How can a nanobody cover a water-shy patch while also satisfying the charges around it? That is the problem posed by this site on a DUF4157 domain-containing protein from Chitinophagaceae. Its helices and loops present leucines, valines and a tyrosine alongside acidic and basic side chains, which are costly to bury without a partner.

Target sequence: MKISIKERSLIAWIATLFLKQKKVAIVTCNIIHLWNTGKEEFLENKKWLQHELVHVLQYREHGCFKFMALYLWESLKKGYHRNKFEEEARLYENESALSSLVQVK

Starting nanobody: QGQLVESGGGLVQPGGSLRLSCADAGDGIDFDNTAWYRQAPGKERELVARIDDDGDIGYADFVKGRFTISRDNAKSTLYLQMNSLKPEDTAMYYCARLDYKKGVRFYWGQGTRVTVSA

The predicted pose of the binder on its target:
């Protein structure tokens, strides 16, 4: 599985405003957008990396734009923490096989 | 419910060869995102080889052309051909499978032991 990482991403910066956090990683399709964290720092944080990789897999499962819609609908209905896609991502934060199956372009 | 079962491990002399197999104990499954890992006593589990759903194959640096990962989806079997074995290859070898067609799921085998000793 091939992914891209974008440092200093505008999308991630916008997300900091809504999440009220200084360091953000947010996934669109197969791109992990970073703000206030570097590529190397992010890749070394295996728990965080593996969480975001589950979102990449969710995009591949459902389709890029369809997943965006499904995710937003779930968040509106149940909030961030009870969003089923976030629950799934937390389930595999310690799954080391996930980061091993991914190629960073 | 896939439970992965590894086989083909054993005791072998340095320079020898082994072929590991991994299959689902119950139903035939696709190995579209799959890998072999190994763990020596007291060490962290490490990737040996992988095949992703795009068909790209990767090997850890220590493999140096000695091992070949392959799959036969018609037989629902993943293989690791290990040649030119060295004592440092002694470990438990595990297969792993990632499926995300109906939610994200990881499957691990229970391992097969490979011992390489003079």

Nothing here is measured in an experiment: structures and binding outcomes alike are computed predictions. Residues are numbered sequentially along each chain, not by an antibody scheme. Each step makes its swaps in the working design, the best binder so far.

Does Asp56Gln + Gly58Asp compromise predicted binding relative to the starting design?

Result: No, it's an improvement, and this becomes the working design. In CDR2, position 56 gives up its salt bridge to target Lys2, while the new Asp58 only grazes target Gln103. Binder Arg50 and Asp54 gain hydrogen bonds to the backbone of target Leu101 and Met1, respectively, and binder Gly103 loses its bond to target Glu61. The benefit may lie in these indirect adjustments.

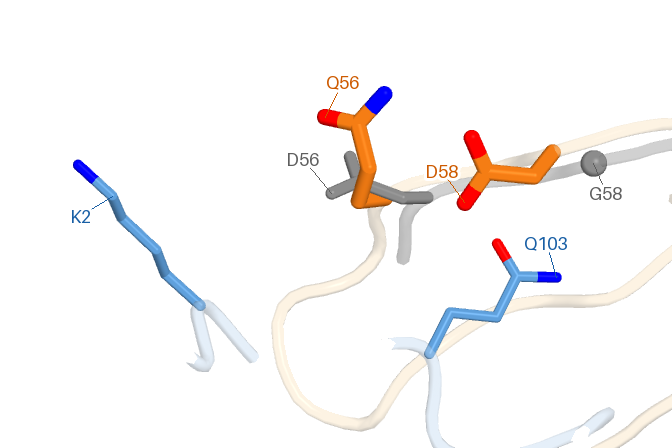
Asp56Gln + Gly58Asp near target Lys2 and Gln103, with old side chains gray, new ones orange and target residues blue. In every panel, a dashed line is a polar contact in that particular model; the text counts only contacts that most of the models share.

Would ordering Asp54Gly + Leu98Gly give me a better predicted binder than I have now?

Result: No, a far worse one, and the swaps are dropped. In the working design, CDR2 Asp54 bonds to the backbone of target Met1 and pairs with target Arg60, while CDR3 Leu98 rests against target Leu57 and Leu101. The variant cannot be placed reliably. Glycine supplies neither charge nor nonpolar bulk, so either loss could be responsible.

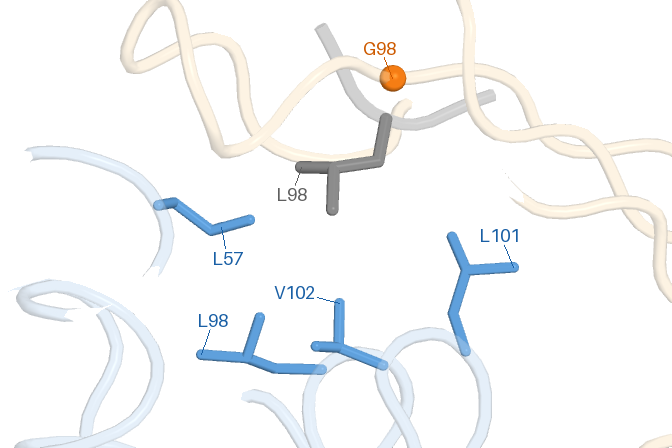
Leu98Gly, laid onto the earlier design's pose, with target Leu57, Leu98, Leu101 and Val102.

Should I expect Ala35Gly + Asp54Tyr to leave binding intact, or change it?

Result: Expect a large change for the worse, so the working design stands. CDR1 Ala35 loses the methyl group that meets target Leu101, and a bulky neutral ring replaces the acid that serves target Met1 and Arg60. No dependable model of the complex emerges to show which matters more.

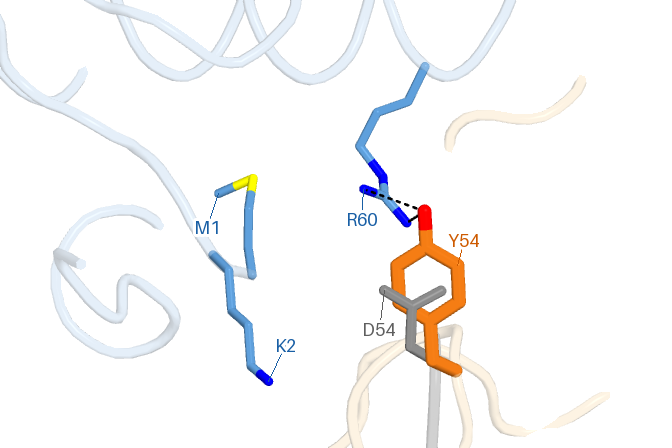
Asp54Tyr beside target Met1, Lys2 and Arg60.

Is Asp58Gly + Val104Ile likely to strengthen binding?

Result: No, it is predicted to weaken it greatly, and neither swap is kept. In CDR3, Ile104 retains valine's backbone hydrogen bonds and packing with target Glu88 and Tyr92, and also reaches target Val54 and Leu57. In CDR2, position 58 loses its light contact with target Gln103, and Asp54 loses its bond to target Met1. These contacts do not readily explain so large a drop.

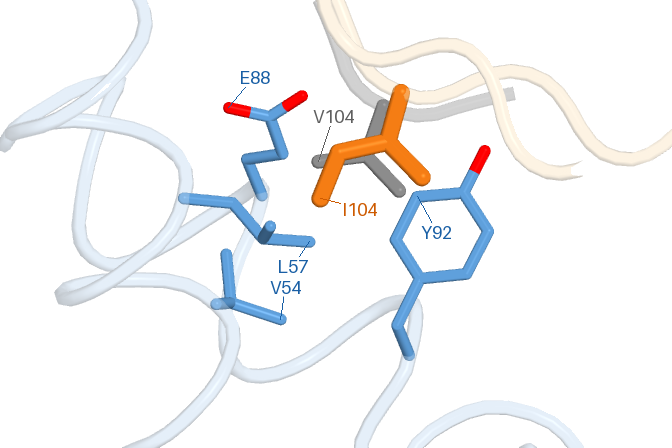
Val104Ile among target Val54, Leu57, Glu88 and Tyr92.

Does Gly103Asp compromise modelled binding relative to the working design?

Result: Yes, severely, so glycine stays. This CDR3 residue lies just within reach of target Glu61 and Glu88, and with aspartate there the binder has no convincing placement. An added negative charge is probably repelled by those acids, though the loop may also need glycine's small size or backbone freedom.

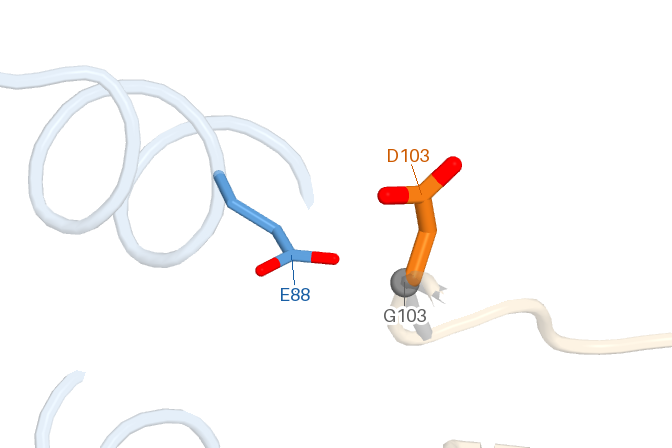
Gly103Asp near target Glu88.

Would ordering Leu98Tyr + Lys101Arg be expected to give me a better binder?

Result: No, a much worse one, and it is set aside. Before these CDR3 swaps, binder Leu98 contacts target Leu57 and Leu101, and binder Lys101 brushes target Glu61. Afterward the binding geometry is uncertain. Arginine preserves the charge, so a large, polar-tipped tyrosine among leucines is the more natural suspect, but neither swap is tested alone.

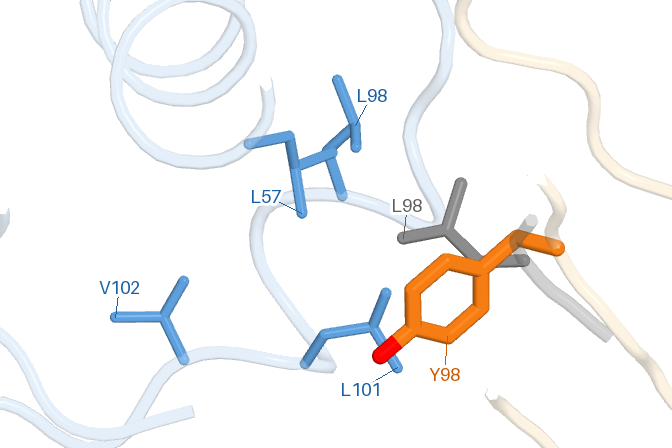
Leu98Tyr with target Leu57, Leu98, Leu101 and Val102.

Should I expect Phe106Ile to leave binding to the target intact, or change it?

Result: Change it, for the better by prediction, and Ile106 joins the working design. In CDR3, phenylalanine lies against target Tyr92, Glu95, Ala97 and Leu98. Isoleucine keeps target Glu95 and Ala97 and trades the others for target Leu101, while binder Asp52 gains contact with target Met1. A branched aliphatic side chain seems to fit this helical surface better than a flat ring.

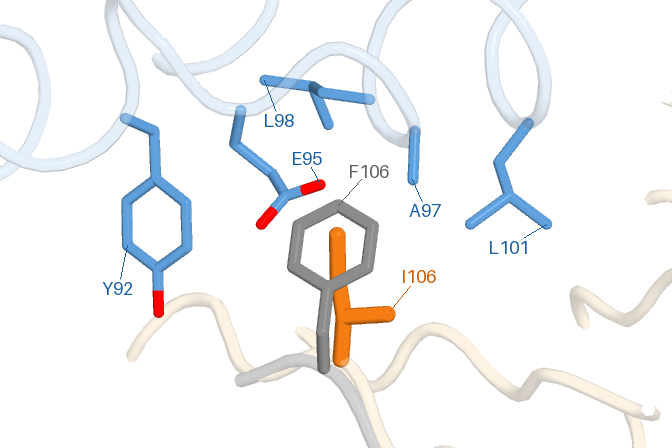
Phe106Ile with target Tyr92, Glu95, Ala97, Leu98 and Leu101.

Is Tyr100Glu likely to strengthen binding?

Result: No, the prediction is weaker binding, so tyrosine remains. CDR3 Tyr100 spreads across target Leu57, Arg60 and Glu61 and hydrogen bonds to that arginine. Glutamate forms a salt bridge with it and touches target Met1 and Leu57, but binder Asp52 loses its hold on Met1. The new charge pair apparently does not repay the loss of the ring and the disturbance to CDR2.

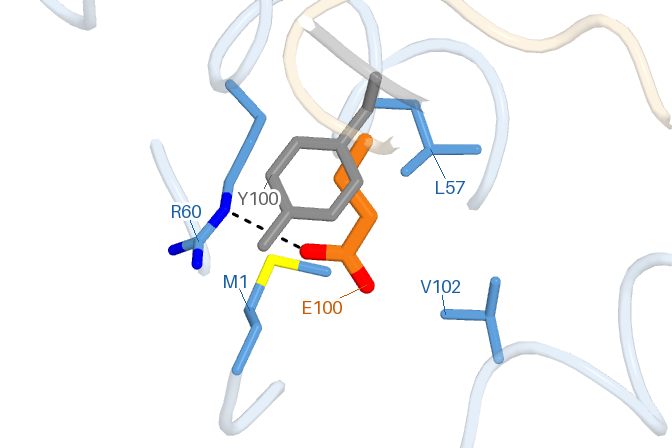
Tyr100Glu, with the old binder laid onto the new pose, near target Met1, Leu57, Arg60 and Val102.

Does Tyr100Leu + Gly103Pro compromise predicted binding?

Result: Yes, heavily, and both CDR3 swaps are discarded. No trustworthy arrangement of the complex is found. Leucine cannot reproduce tyrosine's side-chain hydrogen bonding near target Arg60, and proline restricts the backbone where glycine skirts target Glu61 and Glu88. Either could unsettle the loop.

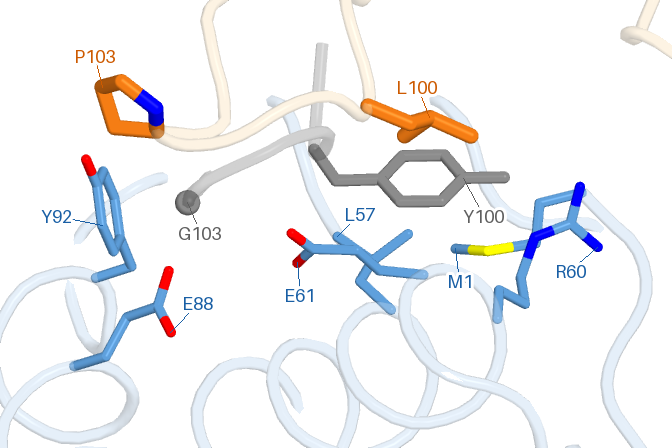
Tyr100Leu + Gly103Pro with target Met1, Leu57, Arg60, Glu61, Glu88 and Tyr92.

Would ordering Asp53Glu + Asp54Gln give me a better binder than I have now?

Result: No, it is predicted to be far worse, and the aspartates stay. Both CDR2 residues form salt bridges with target Arg60, and Asp54 also bonds to the backbone of target Met1. The swaps lengthen both side chains and remove a charge, leaving the binder without a clear docking position. This edge of the site may need short acids at a particular spacing.

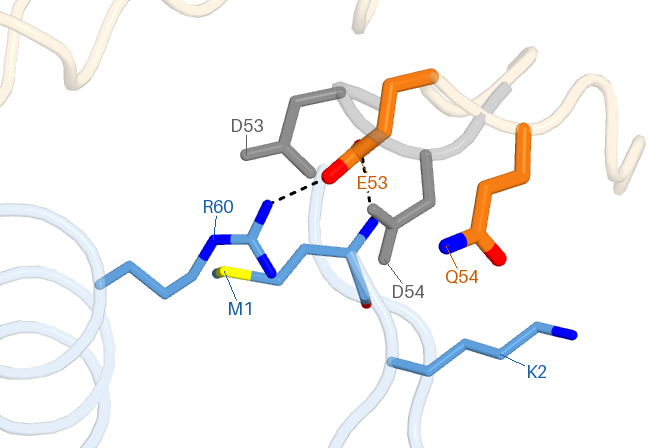
Asp53Glu + Asp54Gln beside target Met1, Lys2 and Arg60.

Should I expect Thr34Ala + Gln56Asp to preserve binding, or change it?

Result: Expect a change for the better, and both swaps are carried forward. CDR1 position 34 only skims target Leu101 with either residue. In CDR2, returning to the starting Asp56 exchanges a faint contact with target Lys105 for a salt bridge to target Lys2. Among other shifts, binder Asp53 gains a hydrogen bond to target Met1, while binder Asp54 loses its pairing with target Arg60. The restored charge pair plausibly helps, though alanine may contribute.

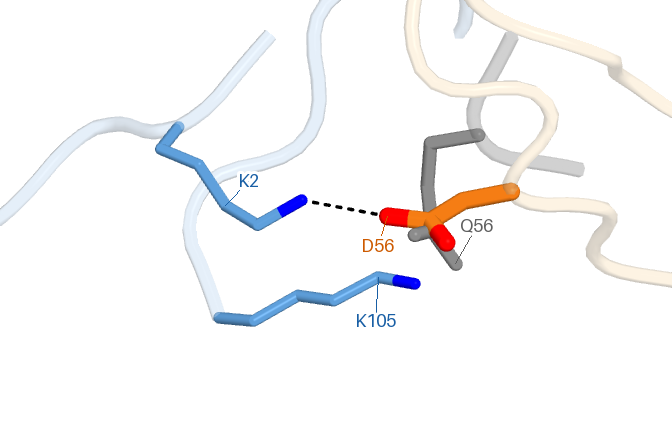
Gln56Asp with target Lys2 and Lys105.

Is Asp52Gly + Leu98Val likely to strengthen binding?

Result: No, computed binding is far weaker, and the working design is unchanged. CDR2 position 52 loses its hydrogen bond to the backbone of target Met1. In CDR3, the shorter Val98 touches target Leu101 instead of Leu57, and binder Tyr100 no longer bonds to target Arg60. Shortening these side chains may loosen both loops.

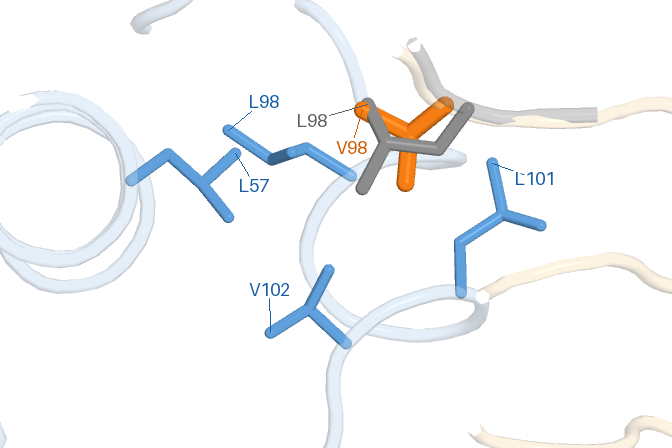
Leu98Val with target Leu57, Leu98, Leu101 and Val102.

Does Tyr100Val + Arg105Leu compromise expected binding relative to the working design?

Result: Yes, by a wide margin, so neither CDR3 swap is adopted. Binder Tyr100 spans target Met1, Leu57, Arg60 and Glu61, whereas binder Arg105 has only glancing contact with target Tyr92. Valine is probably too short to cover the ring's footprint, but the variant's placement is unresolved and the lost charge could also matter.

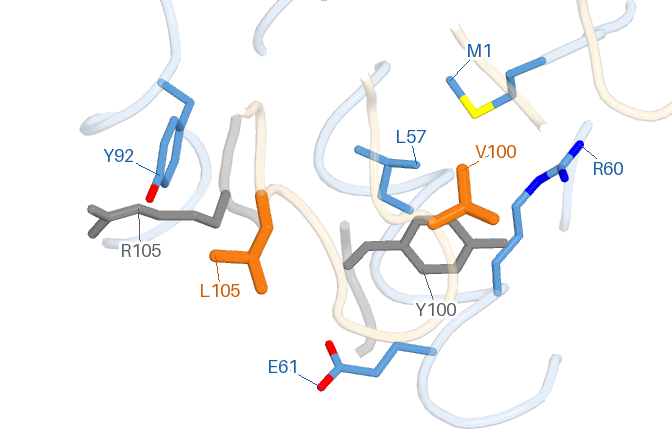
Tyr100Val + Arg105Leu with target Met1, Leu57, Arg60, Glu61 and Tyr92.

Would ordering Asp52Ile + Tyr100Gln give me a better predicted binder?

Result: No, a far poorer one, which is not kept. Isoleucine's side chain cannot hydrogen bond to the backbone of target Met1, and glutamine offers polarity without a broad face for target Leu57, Arg60 and Glu61. Both explanations are inferences, since the variant yields no reliable complex.

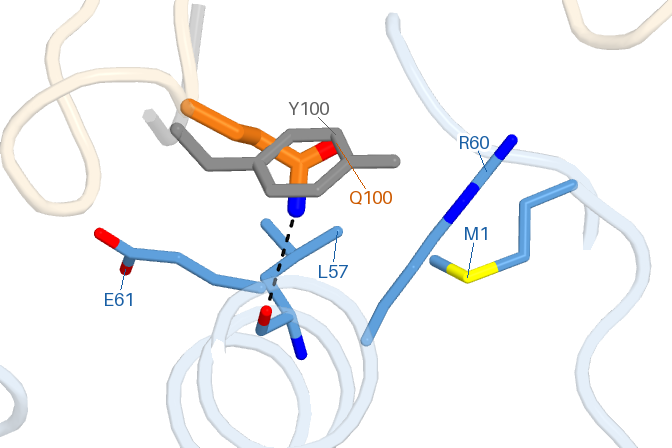
Tyr100Gln near target Met1, Leu57, Arg60 and Glu61.

Should I expect Asp58Asn + Tyr100His to leave binding intact, or change it?

Result: Expect a change for the worse, so the working design holds. Binder Asp58 by now forms a salt bridge with target Lys105, which neutral asparagine gives up for contact with target Gln103. Binder His100 still lies over target Leu57, Arg60 and Glu61, but loses Met1 and moves its hydrogen bond from Arg60 to Glu61. The smaller ring looks like a partial substitute, although its cost cannot be separated from that of the missing charge.

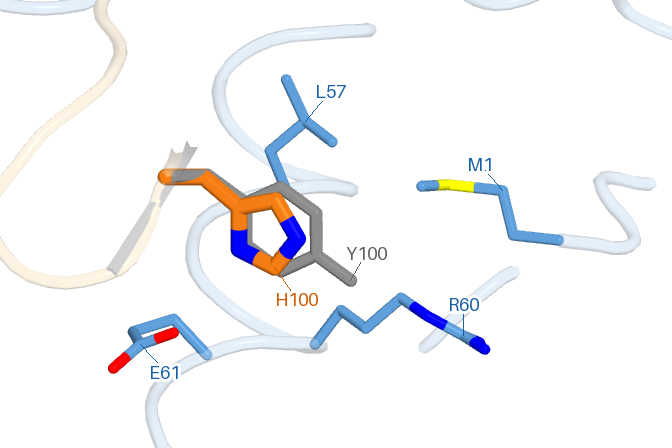
Tyr100His near target Met1, Leu57, Arg60 and Glu61.

Is Asp52Met likely to strengthen binding?

Result: No, it is predicted to weaken it sharply, and aspartate is retained. Methionine rests against target Met1 but loses the hydrogen bond to its backbone. Elsewhere in CDR2, Asp53 loses packing with that residue and Asp58 loses its salt bridge to target Lys105. Binder Arg50 gains contact with target Leu101 and escapes the like charge of Lys105, but this apparently cannot offset the disrupted polar network.

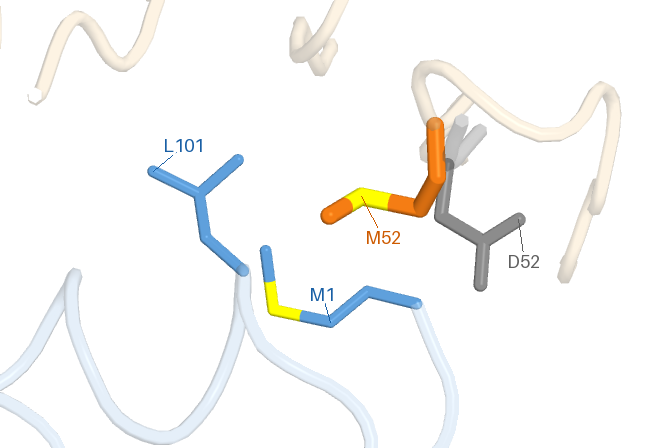
Asp52Met with target Met1 and Leu101.

Does Ala96Ile + Leu98Phe compromise modelled binding?

Result: Yes, greatly, and the swaps are left out. In CDR3, Ala96 sits at the fringe of target Leu101, and binder Leu98 meets target Leu57. With both enlarged, no credible binding position emerges. Crowding against the target's leucines is a reasonable guess, with either swap a possible cause.

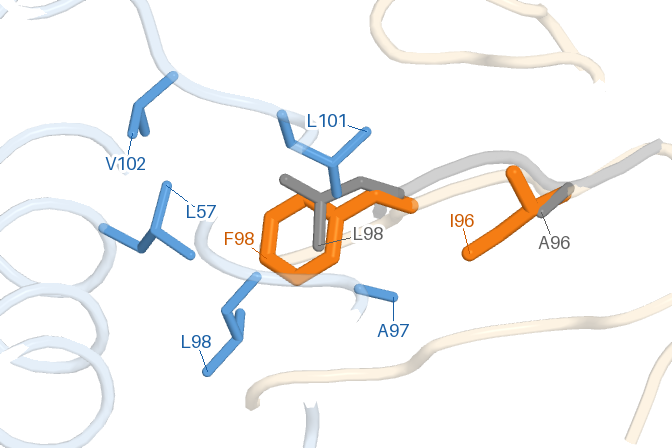
Ala96Ile + Leu98Phe with target Leu57, Ala97, Leu98, Leu101 and Val102.

Which design ranks best overall?

It is the one carrying Thr34Ala + Gly58Asp + Phe106Ile, with position 56 back at its starting aspartate. It is predicted to bind far better than the start, and its interface is modelled with confidence.

Final sequence: QGQLVESGGGLVQPGGSLRLSCADAGDGIDFDNAAWYRQAPGKERELVARIDDDGDIDYADFVKGRFTISRDNAKSTLYLQMNSLKPEDTAMYYCARLDYKKGVRIYWGQGTRVTVSA

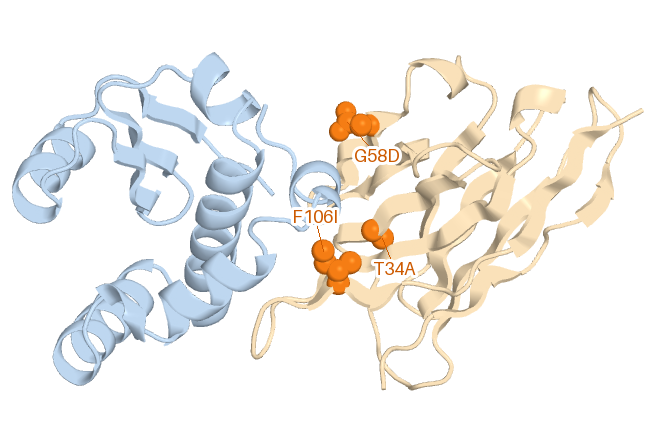
The whole final complex, with the target pale blue, the binder pale orange and side chains that differ from the start as orange spheres.

What does this target want from a binder?

Against the target's Leu57 and Leu101, the predictions favor medium-sized aliphatic side chains: binder Leu98 and Ile106. The isoleucine is supported by a single swap. Smaller and larger replacements at binder position 98 all fare far worse, though always alongside another swap. Binder Tyr100 outranks every alternative tried, probably because it combines broad packing with a hydrogen bond to target Arg60. Binder Val104 adds backbone hydrogen bonds with target Glu88 and Tyr92, while framework Tyr37, Leu47 and Trp108, never varied, cover target Ser100 and Ala97.

Toward the target's N-terminus and basic residues, the predictions favor short acids in CDR2. Binder Asp52, Asp53 and Asp54 bond to the backbone of target Met1. Binder Asp53 also pairs with target Arg60, binder Asp54 and Asp56 with target Lys2, and binder Asp58 with target Lys105.

The clearest things to avoid in the binder are a nonpolar replacement for Asp52, an acid in place of Gly103 beside the target's glutamates, and trading the Tyr100 ring for a negative charge.